The target was a competence protein from Paraliobacillus.

Target sequence: MRQIDDAYHITRDTLAIVPIRHFDYTTRIIEKNQTLVTRQAPLAIIKGNCLAGASSYQGRRKAASHLIGAIHKVPILIYERTNIYGLPTQSPTNYACSWLFAQHILKIVQHPDTNHSTVIFRNGTTLNLEESTYQLRTQLKRTIQLHYAIKYHN

Starting binder sequence: DEKLLEKLEKFLVSEIEEYLDKKNTGDLVVELLDAVDDDEVFGDVFYVLFKFGNGEIDKDEFKEFIKELE

Here is the predicted structure of the unmutated complex.
């Protein structure tokens, strides 16, 4: 398990950014081939990457909200050139909010004993989330709605 | 499912027609995904729509996906 002290750069290899309850670390970052831990909160990572992509998180959120008519849990286009979209699993200000990178998701299945979900990524990696399959599918729909809105707006 | 296949084909035709106003395509894509019940099919349709939207697959590759769904 690799630690990073510097700002995390989101890439095409990034699958999820997940808050954790840990003495030293706040966040687990799941990549295609490795898992990282950091002291940066998930939303701080998103905000930093939005700036690296040449526009603030707030500006991107406001534009996305306008284009798709969503007020809550708004997905974010973080890097335009590589079409990297982050979708929040719940309110971004909630300490339990994860961020998923939608192009990596193979399927979302309901946990057999609860209404929680297991996200299965295309590389076979799995992630258990407390959100329902309905909630996570809604976020995928918002994300692709935004993607096509941006495509045909510009 | 034959209804899903019909919807995918109509979507592709609408994307090819240059004269049509496409500003509501996001809503159409959501409506298409609303028609998918199966978890694995949902993921496959989402992936193909995402790749088509960003230009990574073309209309011929999209047609091949439709054929694979039967």
């Amino acid at each position: 398990m690799r630690q990073i002290d510097d700002a995390y750069h989101i890439t095409r290899d990034t699958l999820a950014i997940v808050p954790i309850r840990h003495f030293d670390y706040t966040t687990r970052i799941i990549e295609k081939n490795q898992t990282l831990v950091t002291r940066q909160a998930p939303l701080a990572i998103i905000k930093g990457n939005c700036l690296a992509g040449a526009s603030s998180y707030q500006g991107r959120r406001k534009a996305a909200s306008h284009l798709i008519g969503a007020i809550h849990k708004v997905p974010i286009l973080i890097y335009e050139r590589t079409n990297i979209y982050g979708l929040p699993t719940q309110s971004p200000t909630n300490y339990a909010c994860s961020w998923l990178f939608a192009q990596h998701i193979l399927k979302i299945v309901q946990h057999p004993d609860t209404n929680h979900s297991t996200v299965i990524f295309r590389n076979g990696t799995t992630l258990n989330l407390e959100e329902s399959t309905y909630q996570l599918r809604t976020q995928l729909k918002r994300t692709i709605q935004l993607h096509y809105a941006i495509k045909y707006h510009n | 499912d034959e209804k899903l296949l019909e919807k995918l084909e109509k979507f592709l035709v609408s994307e090819i027609e240059e004269y049509l106003d496409k500003k509501n395509t996001g809503d159409l894509v959501v409506e298409l995904l609303d028609a998918v019940d199966d978890d694995e099919v949902f993921g496959d349709v989402f992936y193909v729509l995402f790749k088509f939207g960003n230009g990574e697959i073309d209309k011929d590759e999209f047609k091949e996906f439709i054929k694979e769904l039967e």

All structures and binding effects described here were computed with a model, and none was measured.

The first mutant, E15Y/N54T, was predicted to be neutral relative to the starting design, which remained the reference. In binder helix 1, E15 had hydrogen-bonded to target Y152 and rested against it. The tyrosine lay against Y148 and Y152 and hydrogen-bonded to K151. In helix 3, T54 kept the asparagine's contacts with target N83 and H147 and added some packing on the histidine. The extra contacts brought no net gain.

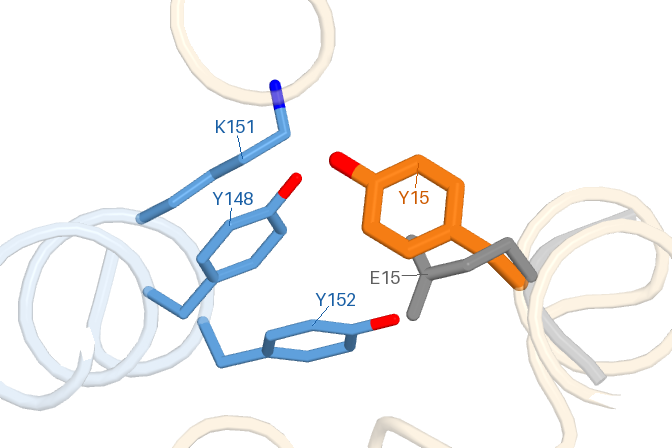
Binder mutation E15Y beside target Y148, K151 and Y152, with the old side chain in gray, the new one in orange and target residues in blue. Here and below, any dashes link polar atoms that lie close in one sampled model; a bond that most other predictions lack is treated as absent in the text.

K22Q/F42E/F50Y was computed to be strongly unfavorable. In helix 2, Q22 lost the lysine's contact with target Y152. F42, in helix 3, had covered target L140 and the side chains of R137 and K141, whereas glutamate formed a salt bridge with R137 and reached K107 and I108. Y50 hydrogen-bonded to the target's N83 backbone but let go of H147. The binder shifted, and helix 1 lost its contacts with Y148 and Y152. New polar bonds may have been poor compensation for lost aromatic packing, though no single mutation could be blamed.

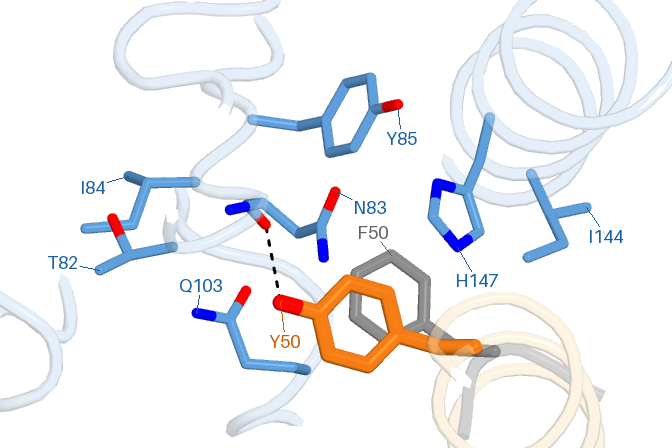
F50Y with target residues including N83, Y85, Q103 and H147.

K22R/G53N outperformed the reference in silico and took its place. Where lysine had touched only target Y152, R22 extended along Y148, A149, K151 and Y152 and hydrogen-bonded to the Y148 backbone. G53, in helix 3, had offered only backbone hydrogen bonds, to target Y148 and K151. Asparagine bonded to both the side chain and backbone of H147 and packed against H147, Y148 and K151. Binder E15 and T25 lost touch with Y152, but better anchoring around Y148, from either mutation or both, probably outweighed that.

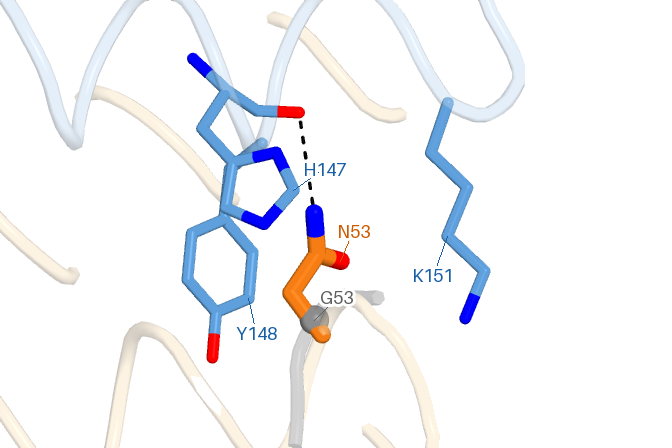
G53N next to target H147, Y148 and K151.

R22E/L33K/E40P was predicted to be highly deleterious, and the model could no longer place the binder reliably. The mutant reversed the charge at position 22 and replaced L33, which had leaned on target K141 from helix 2, with a lysine that might repel it. E40 had only grazed target K107, but proline could have disturbed the start of helix 3.

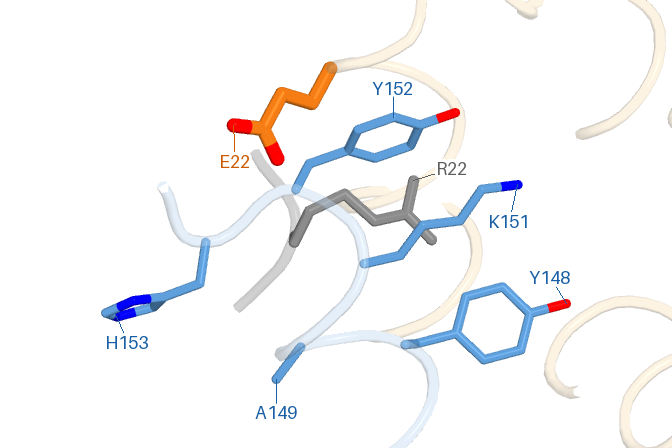
R22E laid onto the reference pose, near target Y148, A149, K151 and Y152.

With R22K/L33A/D39L, the design was expected to be a much weaker binder, and no dependable complex emerged. Alanine shortened the side chain facing target K141. D39, early in helix 3, had touched target V109 and formed a salt bridge with R137, which leucine cannot do. Lysine at 22 had supported a bound pose in the starting design, so that reversion seemed unlikely to be the whole explanation.

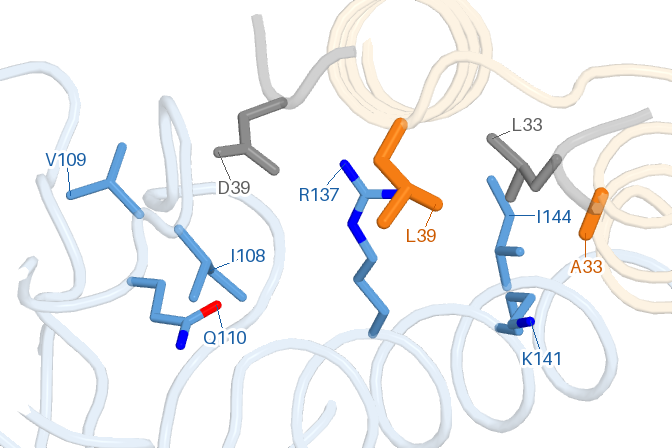
D39L and L33A laid onto the reference pose, with target V109, R137 and K141 among the residues drawn.

R22M/F46Y underperformed in silico. Methionine made no lasting target contact, giving up the arginine's hydrogen bond and packing. In helix 3, Y46 kept the phenylalanine's contacts with target A102, L140 and I144 and added a hydrogen bond to the L140 backbone. Meanwhile, the binder's 36–38 loop lost its backbone bonds to target R137. The cost could have come from losing arginine, from putting a hydroxyl in a nonpolar site, or from both.

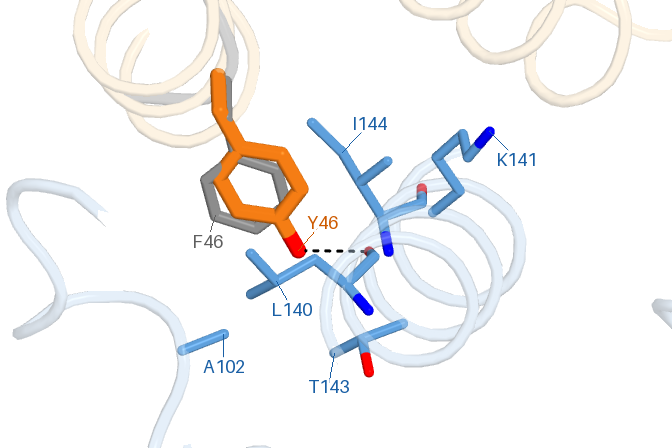
F46Y among target A102, L140 and I144.

For R22W/L33W, the prediction was a severely harmful effect, with no trustworthy binding pose. Tryptophan lacks the charge and flexible reach that arginine had brought to the target's Y148–Y152 stretch. A second large ring may also have been too bulky for the space L33 had occupied beside target K141.

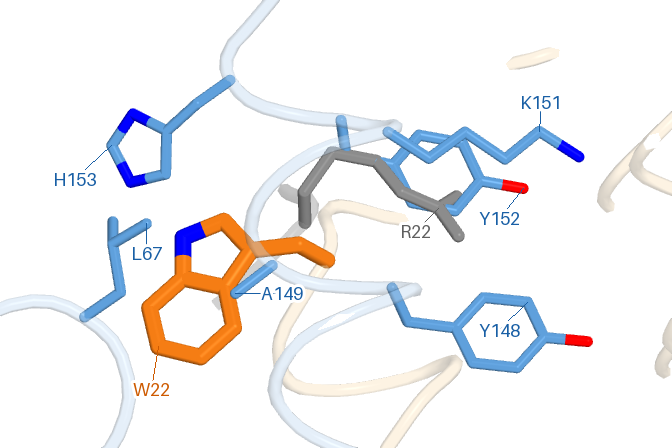
R22W near target Y148, A149, K151 and Y152.

R22K/F42L/F46L was computed to be very unfavorable, leaving the binder's position uncertain. Besides giving up the arginine, it shrank two phenylalanines that had together covered target A102, R137, L140, K141 and I144. Leucine is also hydrophobic, so the result suggested that ring size and shape mattered on this patch, although neither replacement was tested alone.

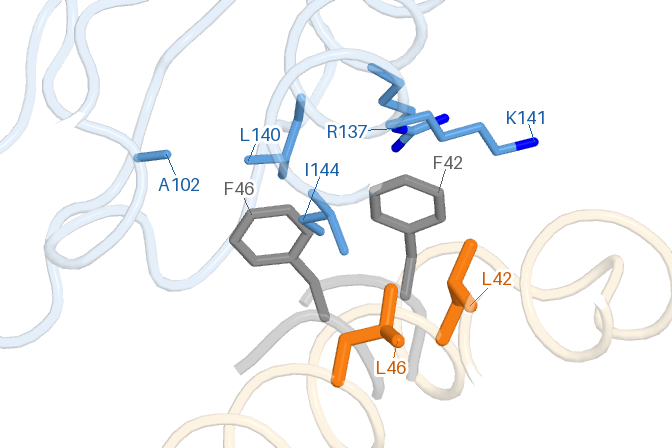
F46L and F42L facing target A102, R137, L140, K141 and I144.

F11M/Y47T/L49N underperformed by a wide margin in silico and gave no convincing complex. Binder F11 had rested against target Y148, and Y47 against R122, and both rings were removed. L49 had bonded to Y148 through its backbone, which asparagine could in principle still do. The polar replacement may instead have destabilized helix 3 or its packing within the binder.

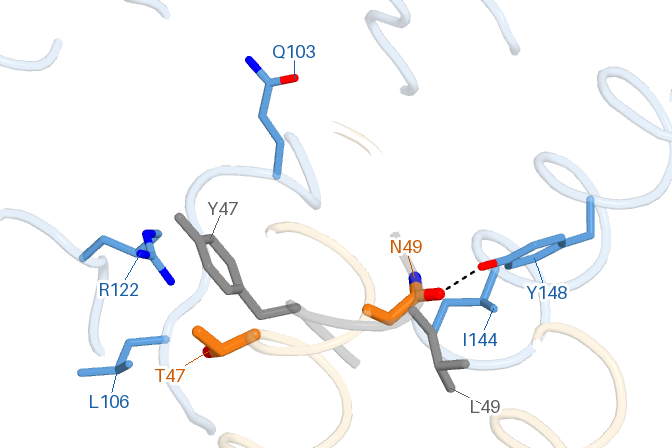
Y47T and L49N with target residues including R122, I144 and Y148.

R22S/L49E was likewise predicted to be very harmful, with the docking left unresolved. Serine was presumably too short to reproduce the arginine's contacts around target Y148, and glutamate put a charge close to I144 and Y148. Both polar replacements of binder L49 thus came with large predicted losses, though always alongside other mutations.

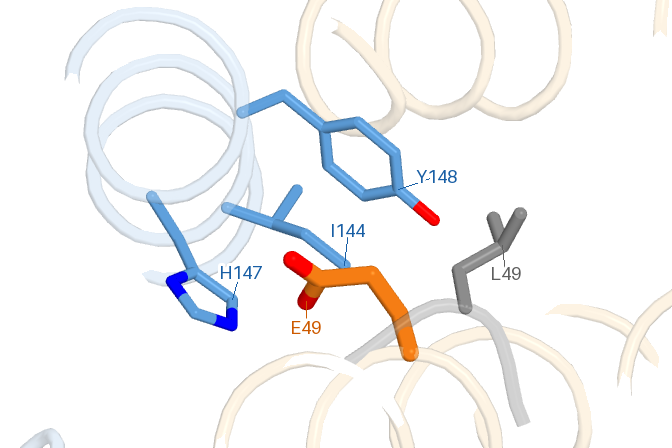
L49E laid onto the reference pose, beside target I144, H147 and Y148.

D39E/Y47L was predicted to be harmless but no improvement, so the reference stayed. E39 still touched target V109 but lost the salt bridge to R137. L47 kept the tyrosine's contact with target R122 and added Q103, while binder D44 gained a salt bridge to R122. Neither the ring at 47 nor the salt bridge from 39 appeared indispensable, though the new contacts may have offset their loss.

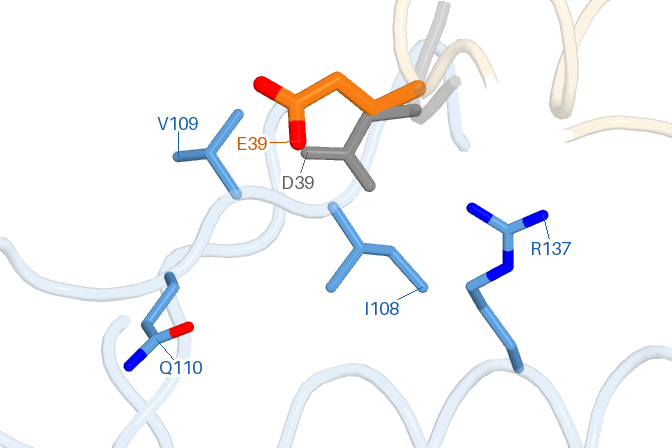
D39E near target I108, V109, Q110 and R137.

K23I/G43T/N54S was computed to be favorable and became the reference, retaining R22 and N53. In helix 2, K23 had only brushed target L67 and A149, while isoleucine settled against L67, a natural nonpolar partner. G43, in helix 3, had made little contact with target L106 and R122. Threonine packed against L106 and K107 and hydrogen-bonded to the L106 backbone, as suits a small hydroxyl-bearing side chain beside a strand. S54 loosened the contact with target N83, so positions 23 and 43 seemed the likelier sources of the gain.

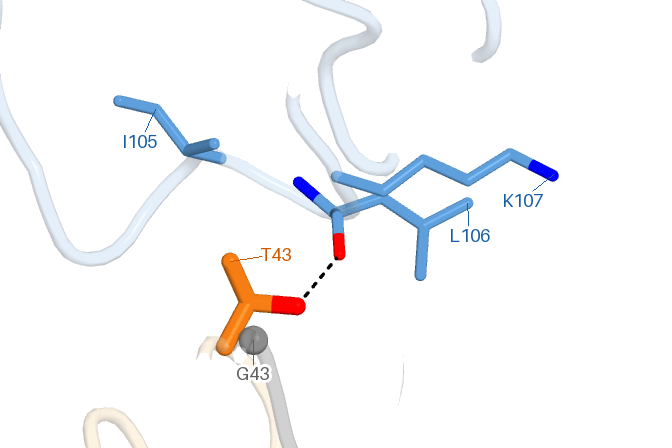
G43T alongside target I105, L106 and K107.

G26A/V29A/D39P was expected to be a far weaker binder, and the model settled on no reliable pose. In helix 2, G26 had sat close to target Q145 and Y148, and V29 had packed against I144 and Y148. The mutant added bulk at the first position and removed it at the second. Proline also eliminated the salt bridge to target R137 and may have distorted the entry to helix 3.

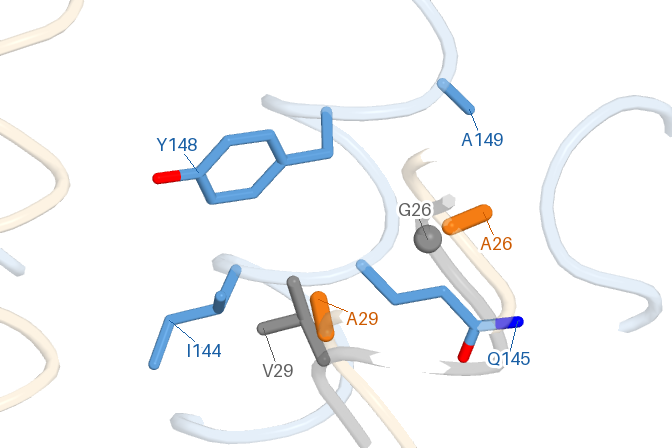
V29A and G26A opposite target I144, Q145, Y148 and A149.

L20T/V29A was predicted to be deleterious, though the binder remained docked. Neither residue at loop position 20 contacted the target steadily. A29 still reached target I144 and Y148, but binder R22 lost its hydrogen bond to Y148 and I23 left target L67, despite some new packing elsewhere. A smaller side chain at 29, or an altered loop, may have changed how helix 2 sat.

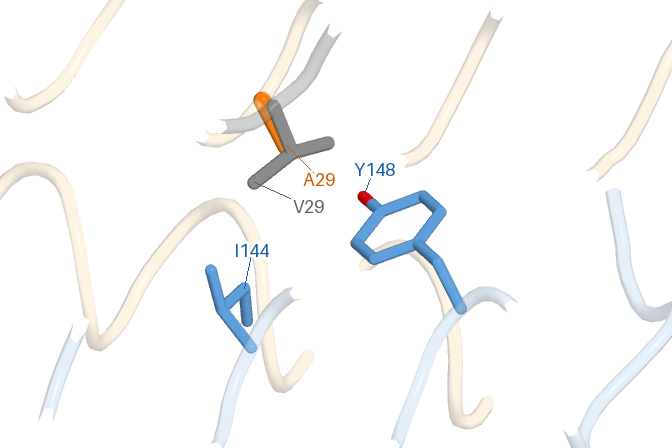
V29A beside target I144 and Y148.

V29E/V30K/F50Y heavily underperformed the reference in silico, with no credible bound arrangement. Two valines in helix 2 became charged, one facing target I144 and Y148 and the other K141 and Q145. Burying glutamate and bringing lysine up to another lysine could both be costly. F50 had fitted among target N83, Y85, Q103 and H147. This was another large predicted loss involving tyrosine there, but its share remained unknown.

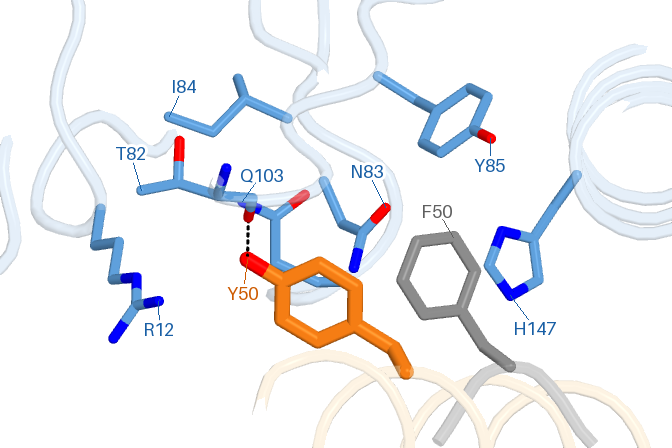
F50Y surrounded by target residues including N83, Y85, Q103 and H147.

T25V/D58T was computed to be unfavorable. In helix 2, valine kept the threonine's contact with target Y148 and added Y152, while loop position 58 stayed off the interface. Binder L49 and F50 gained packing on target I144, but R22 lost its bond to Y148 and I23 lost target L67. Those losses may have outweighed the gains, although the contacts did not reveal which mutation caused them.

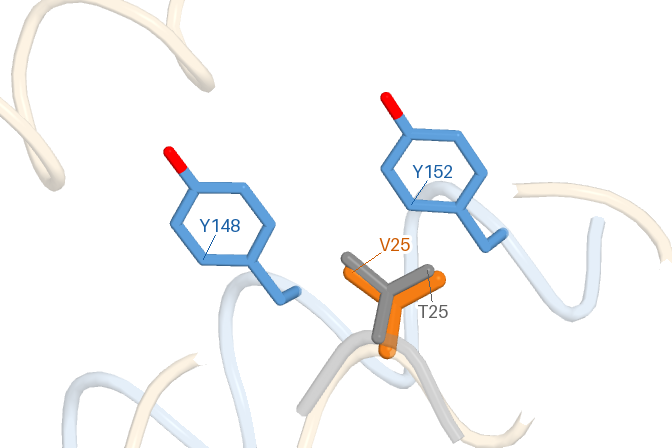
T25V against target Y148 and Y152.

The triple mutant T25V/G26A/E61Q was predicted to be strongly deleterious and could not be docked with confidence. E61, in helix 4, had made no stable target contact. The other two mutations removed a hydroxyl and added bulk at adjacent positions facing target Y148, which together might have unseated helix 2.

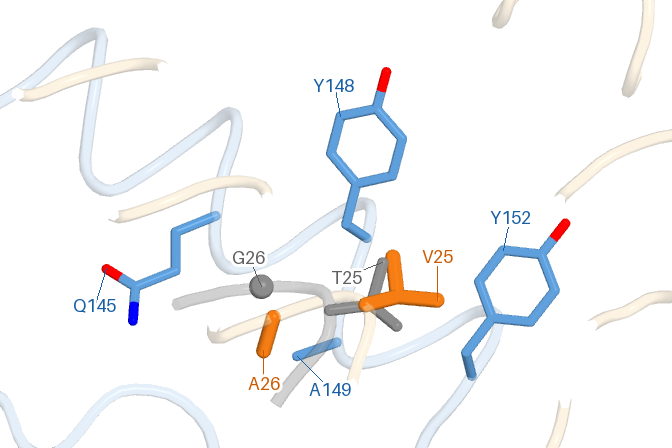
T25V and G26A near target Q145, Y148, A149 and Y152.

E15V/G26A was predicted to be neutral and was not carried forward. Position 15 stayed marginal, skimming target Y152 and H153 instead of Y148. A26 packed against target Q145, Y148 and A149, where glycine had made little contact. Binder R22 moved its hydrogen bond to A149, I23 traded target L67 for A149, and N53 lost a bond to H147. Alanine could therefore fit at 26, at least alongside V15, making it an unlikely sole cause of the earlier large losses.

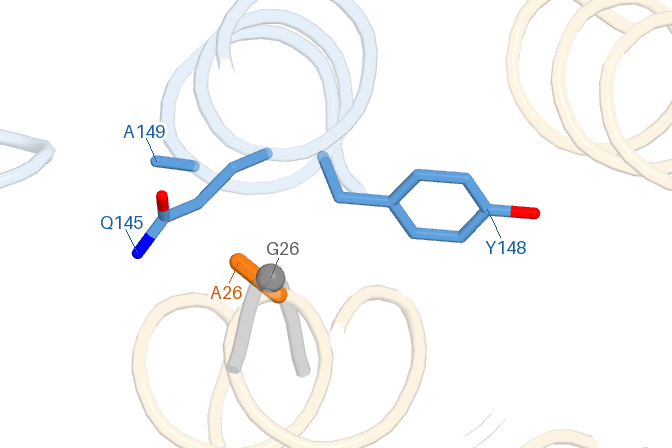
G26A facing target Q145, Y148 and A149.

The best design overall carried K22R/K23I/G43T/G53N/N54S. It had a confidently modelled interface and was expected to be a stronger binder than the starting design.

Final binder sequence: DEKLLEKLEKFLVSEIEEYLDRINTGDLVVELLDAVDDDEVFTDVFYVLFKFNSGEIDKDEFKEFIKELE

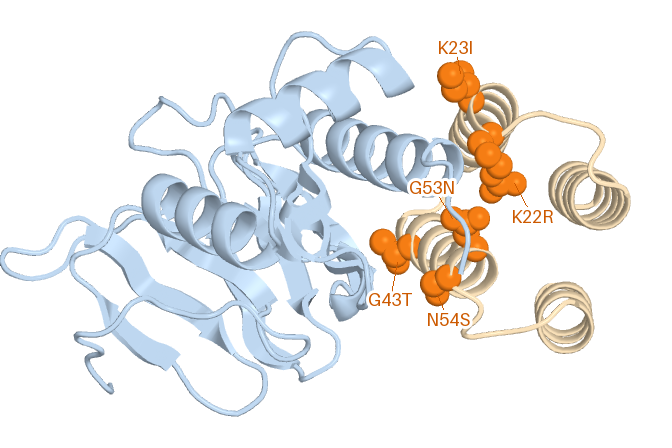
The final complex, with the target in pale blue, the binder in pale orange and side chains that differ from the start as orange spheres.

Overall, the predictions favored a binder whose helices 2 and 3 covered the target's R137–A149 helix with nonpolar side chains. Binder V29, V30 and L33 lined one side. On the other, F42 and F46 covered target L140 and its neighbors, and F50 sat by Y85 and H147. Around this core, the favored combinations were arginine at 22 with asparagine at 53, bonding to target Y148 and H147, and isoleucine at 23 with threonine at 43, reaching target L67 and the L106 strand. Binder D34, D39 and E40 supplied negative charges for target K141, R137 and K107, while positions 15, 47 and 54 appeared more forgiving.

With the caveat that every mutant combined several changes, the predictions argued against replacing R22 or the three central phenylalanines, shrinking V29, or swapping T25 for valine. They also disfavored charges at 29, 30 or 33, either a much smaller or a much larger residue at 33, polar residues at 49, and proline at the start of helix 3.